# A nanobody against a Filifactor DUF503 domain-containing protein

Target, the DUF503 domain-containing protein from Filifactor: MKIGILEITLLLYEVNSLKEKRIILKSLIQKLKNRYNISISEISYNDVWKNAKIGIAAVSNSKSHLDSTLDHILDFIDTDGRMEMIDVKREVIL

Starting nanobody, numbered sequentially along the chain: EVQLVESGGGVVQPGGSLRLSCVASRIRLRYATVAWYRQTPGNQRDWLATINLRGNTKYADSVKGRFTVSRDNAKNTVYLQMNSLRPEDTALYYCRDESADYWGQGTLVTVSS

A model of the two together, with the target as the first chain:
């Protein structure tokens, strides 16, 4: 069993409240869960409305499939006009 | 399989220039923090330069002003432009995807008369 992990730090562009931040993140998280077989949540709180950190985990019997899935997730987030990725950590645990 | 492949090493005279390339397959360097290291025999790998996914760069004091790291996302490639080379720059040069902890196999740079 192999486990793929992403930790992604996001900058959210036009956010004027914590409520608006949560709406955008919930939307992103739901879209990702609908497309990929993953566990995903916001893993860090901060008082800055424009920042978020999300954690993602996926399982597979194939390291190459995990690497591909993680890249597709990153591509999906990268094309979202509401946010920018400012840091990415990834790991595959064998 | 994920691979990082360095190229562009060779023999150059002091004061010369080389451009190293680090090409990745099966992962996107666009989302990575990529670093360059070098190693002489019997020594640990020395960090030289880093470029993050936003394009921000950092350099070790020993190479600052002489080396420049850059990225071409269309080619999935990170470069190390090395200018004003010195005999002390002779080493095996590695790239590393620090976000995913992958290393290349290295490319040899020799600076000698």
């Amino acid at each position: 069993m192999k486990i793929g992990i992403l930790e992604i730090t996001l900058l959210l562009y036009e956010v004027n409240s914590l409520k608006e931040k949560r709406i955008i993140l919930k939307s992103l998280i739901q879209k990702l869960k609908n497309r990929y077989n993953i566990s995903i949540s916001e893993i860090s709180y901060n008082d800055v409305w424009k920042n978020a950190k999300i954690g993602i985990a996926a399982v597979s019997n194939s390291k190459s499939h995990l690497d591909s899935t993680l890249d597709h997730i990153l591509d999906f987030i990268d094309t979202d006009g509401r946010m920018e990725m400012i840091d990415v950590k990834r790991e595959v645990i064998l | 399989e994920v691979q990082l492949v360095e190229s562009g090493g060779g023999v150059v005279q002091p004061g010369g220039s080389l451009r190293l390339s680090c090409v990745a397959s099966r992962i996107r360097l666009r989302y990575a923090t990529v670093a360059w290291y070098r190693q002489t025999p019997g020594n640990q790998r020395d960090w030289l330069a880093t470029i993050n996914l936003r394009g921000n760069t950092k350099y070790a004091d020993s190479v600052k002003g002489r080396f420049t790291v850059s990225r071409d996302n269309a080619k999935n490639t990170v470069y190390l432009q090395m200018n004003s080379l010195r005999p002390e720059d002779t080493a095996l040069y590695y790239c590393r995807d620090e976000s995913a902890d992958y290393w290349g196999q290295g490319t040899l740079v020799t600076v000698s008369s």

All structures and binding effects here are predictions from assessing modelled interfaces, and none was measured.

## CDR3 and the target's strand edge

The first mutant combined S99->Y and Y102->R in CDR3 and came out behind the starting design in the prediction. Binder S99 had hydrogen-bonded to the backbone of target V88 and R90, while Y102 had hydrogen-bonded to target K63 and D67. The mutant could not be placed confidently, but tyrosine may have been too bulky so near the strand, or arginine unwelcome beside K63.

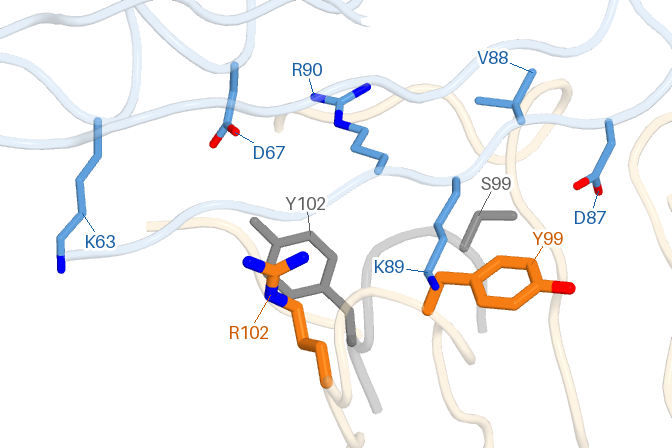
S99->Y and Y102->R near target K63, D67, V88 and R90, with old side chains gray, new ones orange and target residues blue. Only one of the repeated predictions is pictured each time, with dashes for its possible hydrogen bonds; the discussion ignores those that don't recur across predictions.

## CDR1 and CDR2 across helix and strand

With R30->P and Y31->R in CDR1, R54->Y in CDR2 and Y102->G, predicted affinity decreased sharply. Binder R30 and R54 had formed salt bridges with target D78 and E84. Y31 had rested against target L74, D75, D78 and M85, with a hydrogen bond to D75. No reliable pose emerged, plausibly because both bridges and both rings went at once.

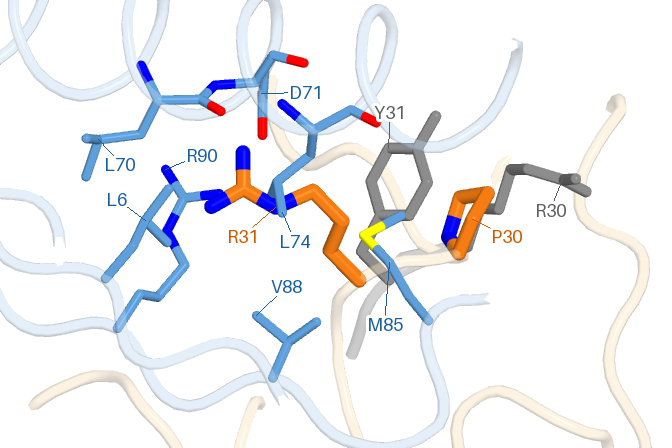
Y31->R and R30->P, overlaid on the earlier pose, near target D71, L74 and M85.

R28->G in CDR1, paired with L53->M in CDR2, came out far behind in the prediction. Binder R28 had made a salt bridge to target D75 and a backbone hydrogen bond to D71, and L53 had lain against target M85, I86 and D87. The binding mode became uncertain. Glycine may have loosened the loop, or flexible methionine fitted the strand less snugly.

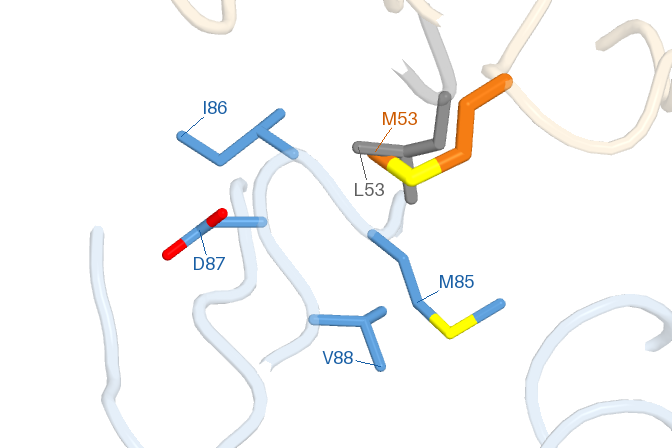
L53->M beside target M85, I86, D87 and V88.

Predicted affinity also decreased steeply for L53->F with R54->Y, a change confined to CDR2. Aromatic rings replaced the leucine on the target strand and the arginine that had paired with target E84 and touched I86. No trustworthy model resulted, though crowding and the lost charge were both reasonable suspects.

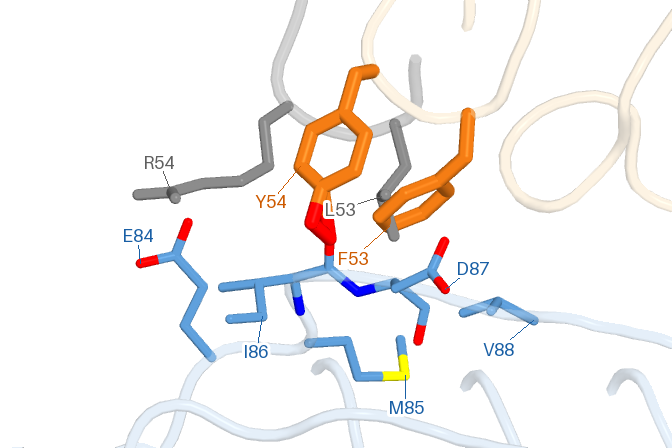
L53->F and R54->Y along target E84 to V88.

## Position 99 and the surrounding loops

The mutant carrying N52->D in CDR2 and S99->T came out ahead in the prediction and became the best design so far. Binder position 52 had no persistent target contact before or after. T99 nestled against target V88, K89 and R90, where serine had made hydrogen bonds. Threonine's extra methyl and preference for extended backbone may have suited the strand, but an indirect effect of D52 could not be excluded.

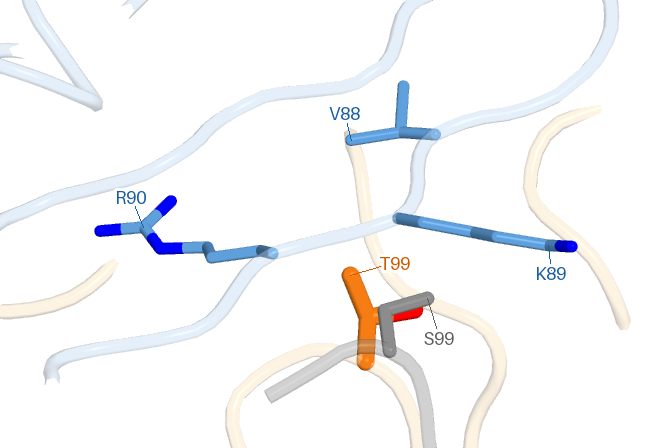
S99->T against target V88, K89 and R90.

Adding Y31->P and Y102->V to that design decreased predicted affinity greatly. These binder tyrosines had supplied hydrogen bonds to target D75 and to K63 and D67, respectively. The new complex was too uncertain to interpret, but neither proline nor valine offers a hydroxyl or a comparable reach.

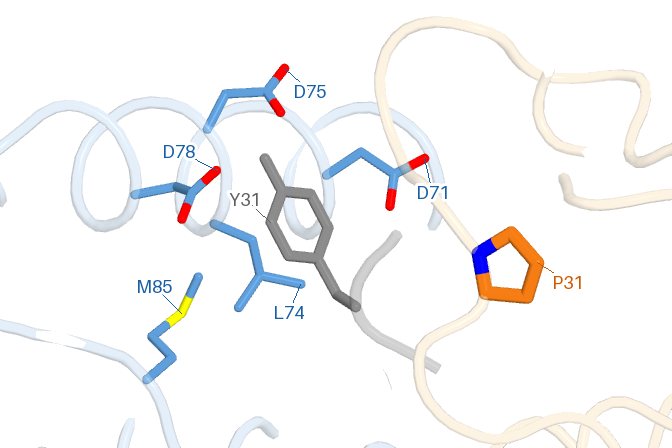
Y31->P, overlaid on the earlier pose, near target L74, D75, D78 and M85.

Next, I27->K in CDR1, together with L53->M, R54->K and Y102->R, came out well behind in the prediction. Binder I27 had leaned on target R90, so lysine could have put like charges together, as could R102 near target K63. K54 kept the charge that had paired with target E84. Without a dependable pose, the cause stayed open.

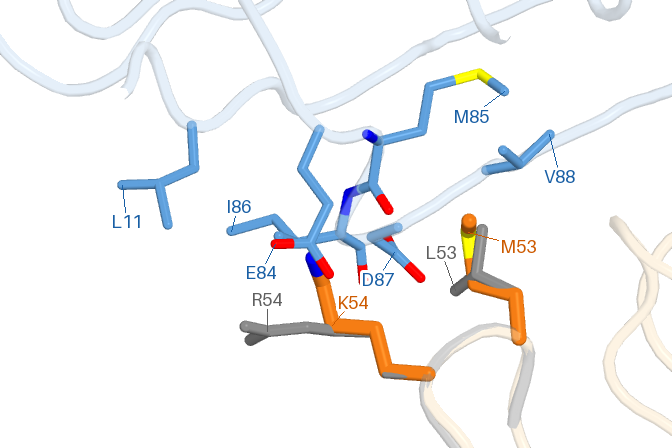
L53->M and R54->K, overlaid on the earlier pose, near target E84, M85 and I86.

## The helical face and its neighbours

R28->I with Y102->G brought a large decrease in predicted affinity. The mutant gave up the binder side chains that had reached target D75, K63 and D67, and it found no convincing placement. Isoleucine offered the acidic surface no polar partner, and glycine left nothing in place of the ring.

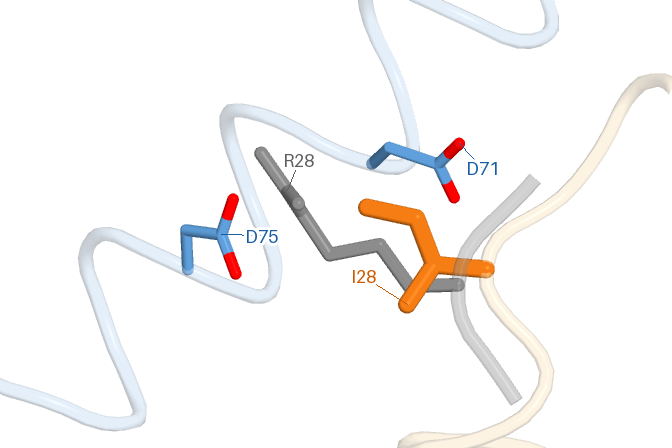
R28->I beside target D71 and D75.

The combination of I27->L, Y31->L, R54->Y and Y102->W finished far behind in the prediction. Leucine kept binder positions 27 and 31 hydrophobic, and tryptophan kept 102 aromatic. However, the hydroxyls that had bonded to target D75, K63 and D67 were gone, along with the charge facing E84. The pose was unresolved, so their importance remained an inference.

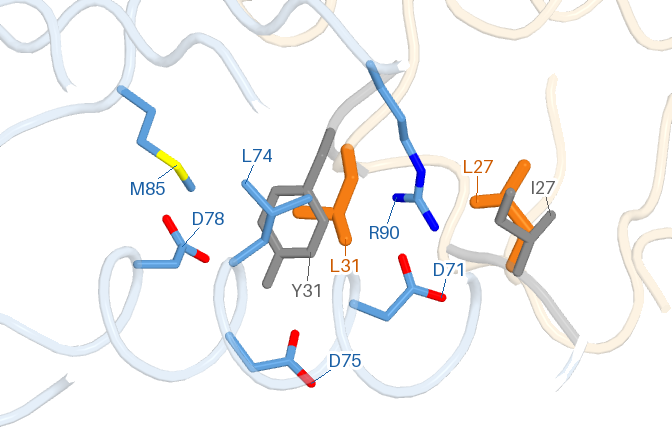
Y31->L and I27->L, overlaid on the earlier pose, near target L74, D75, M85 and R90.

For R28->L, L53->F, R54->Y and T99->S, predicted affinity again decreased heavily. This mutant repeated the aromatic CDR2 pair, removed the binder arginine facing target D75 and restored serine beside target V88. It could not be positioned reliably, in keeping with the earlier result for that pair.

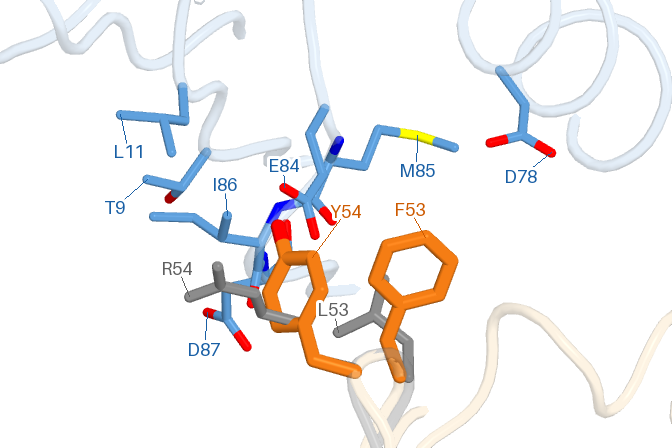
R54->Y and L53->F, overlaid on the earlier pose, near target E84, M85, I86 and D87.

## CDR1 along the target's aspartates

I27->S, R28->G, Y31->H and T99->S together came out a long way behind in the prediction. Here the contacts could be read. Binder S27 left target R90 and only grazed D71 and D75, while G28 scarcely reached D71. H31 kept the hydrogen bond to target D75 and lay against L74, D78 and M85, and S99 regained its bonds to the strand backbone.

Elsewhere, binder R30 switched from target D78 to D75, R26 formed a salt bridge with D71, and L53 touched D87 again. The new salt bridges apparently did not make up for the weaker seating of positions 27 and 28.

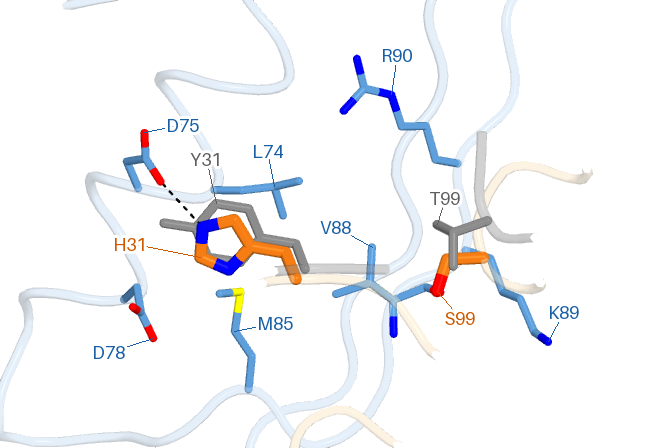
Y31->H near target L74, D75, D78 and M85, and T99->S near V88 and R90.

Predicted affinity increased with R28->S, R30->K and A32->S in CDR1 plus N56->I in CDR2, and this mutant became the best design so far. Binder S28 kept the backbone hydrogen bond to target D71 without arginine's bridge to D75, so that bridge was dispensable in this setting. K30 preserved the pairing with target D78.

Binder positions 32 and 56 made no lasting target contact before or after, and framework V2 lost its contact with target D67. The contacts did not explain the gain, and no single mutation could be credited.

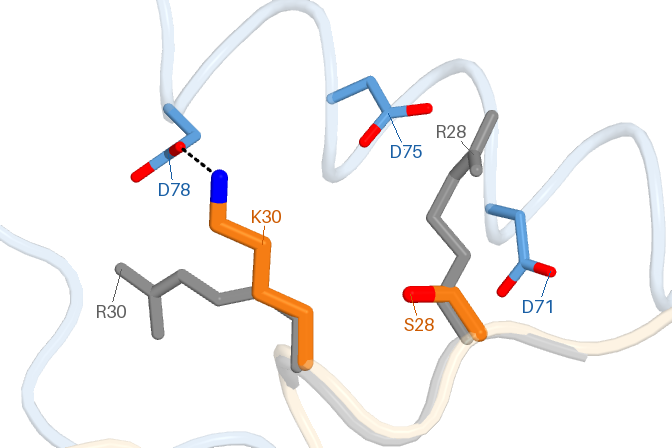
R28->S and R30->K facing target D71, D75 and D78.

## The periphery and the central contacts

T57->I in CDR2 with D101->S in CDR3 left predicted affinity essentially unchanged. Neither binder position engaged the target steadily with either side chain, which probably explained the tolerance. The mutations were not carried forward.

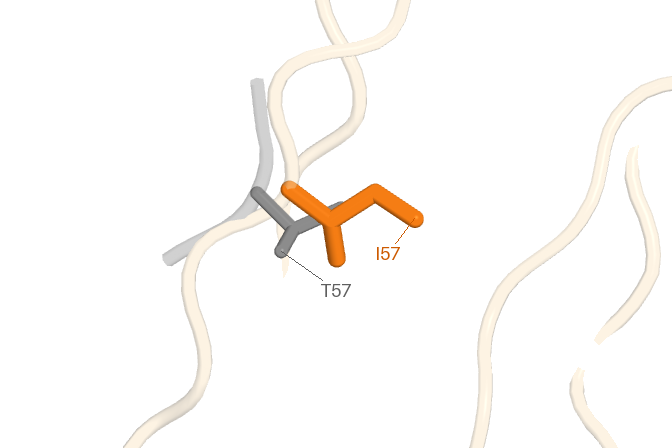
T57->I, with no target residue close enough to draw.

L53->F with T99->A came out far behind in the prediction. In the best design so far, binder L53 had pressed against target M85 and I86, and T99 against V88 and R90. The mutant's placement was doubtful. Phenylalanine may have been too large at one strand contact, or alanine too small at the other.

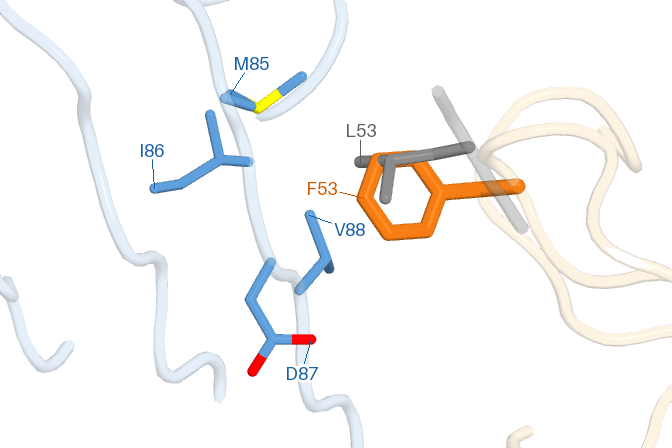
L53->F beside target M85, I86, D87 and V88.

A large decrease in predicted affinity followed S28->N and Y31->I, and no clear pose was found. In principle, asparagine could have kept binder position 28's backbone bond to target D71. Isoleucine could offer target L74 and M85 a nonpolar surface, but it could not replace tyrosine's hydrogen bond to D75.

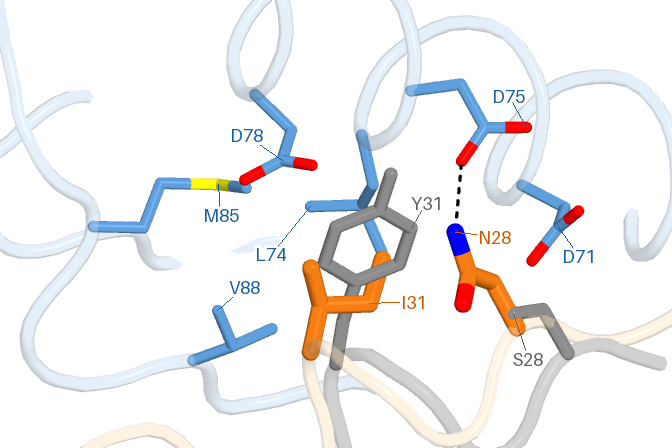
Y31->I and S28->N near target D71, L74, D75 and M85.

Y31->N with L53->N ended up far behind in the prediction. Both binder residues had touched target M85, with Y31 also covering L74 and L53 covering I86. The model gave no firm arrangement, but short polar amides probably matched this partly hydrophobic surface poorly.

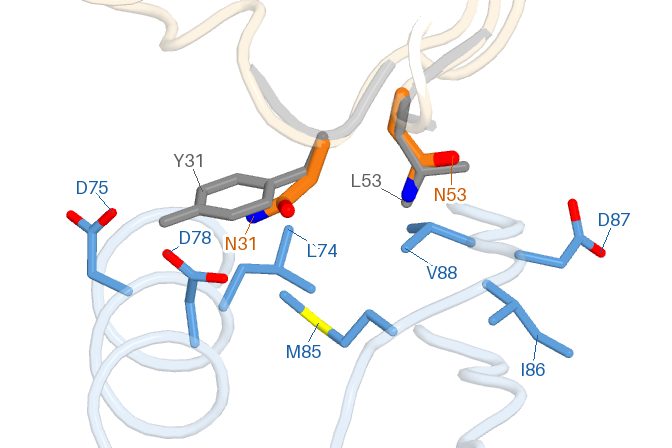
Y31->N and L53->N, overlaid on the earlier pose, near target L74, M85 and I86.

## What the target wants

The best design overall carried R28->S, R30->K, A32->S, N52->D, N56->I and S99->T. It came out far ahead of the start in the prediction, with a moderately confident interface.

Final nanobody: EVQLVESGGGVVQPGGSLRLSCVASRISLKYSTVAWYRQTPGNQRDWLATIDLRGITKYADSVKGRFTVSRDNAKNTVYLQMNSLRPEDTALYYCRDETADYWGQGTLVTVSS

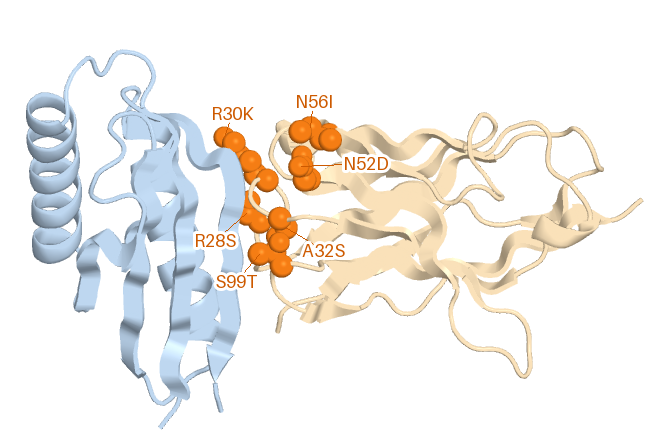
The final complex, with the target pale blue, the binder pale orange and side chains that differ from the start as orange spheres.

On the helical face, the predictions favored binder Y31, whose ring covered target L74 and M85 while it hydrogen-bonded to D75, and Y102, bonding to target K63 and D67. Small, polar S28 was enough to keep the backbone bond to target D71. Positive side chains suited binder positions 30 and 54, opposite target D78 and E84.

Along the strand, they favored medium-sized side chains: binder L53 on target M85 and I86, T99 on V88 and R90, and I27 on R90.

The predictions argued against replacing either tyrosine, putting aromatics at binder 53 and 54, or using glycine or a hydrophobic residue at 28. Because every mutant combined mutations, these preferences describe the favored set of residues more firmly than the contribution of any one.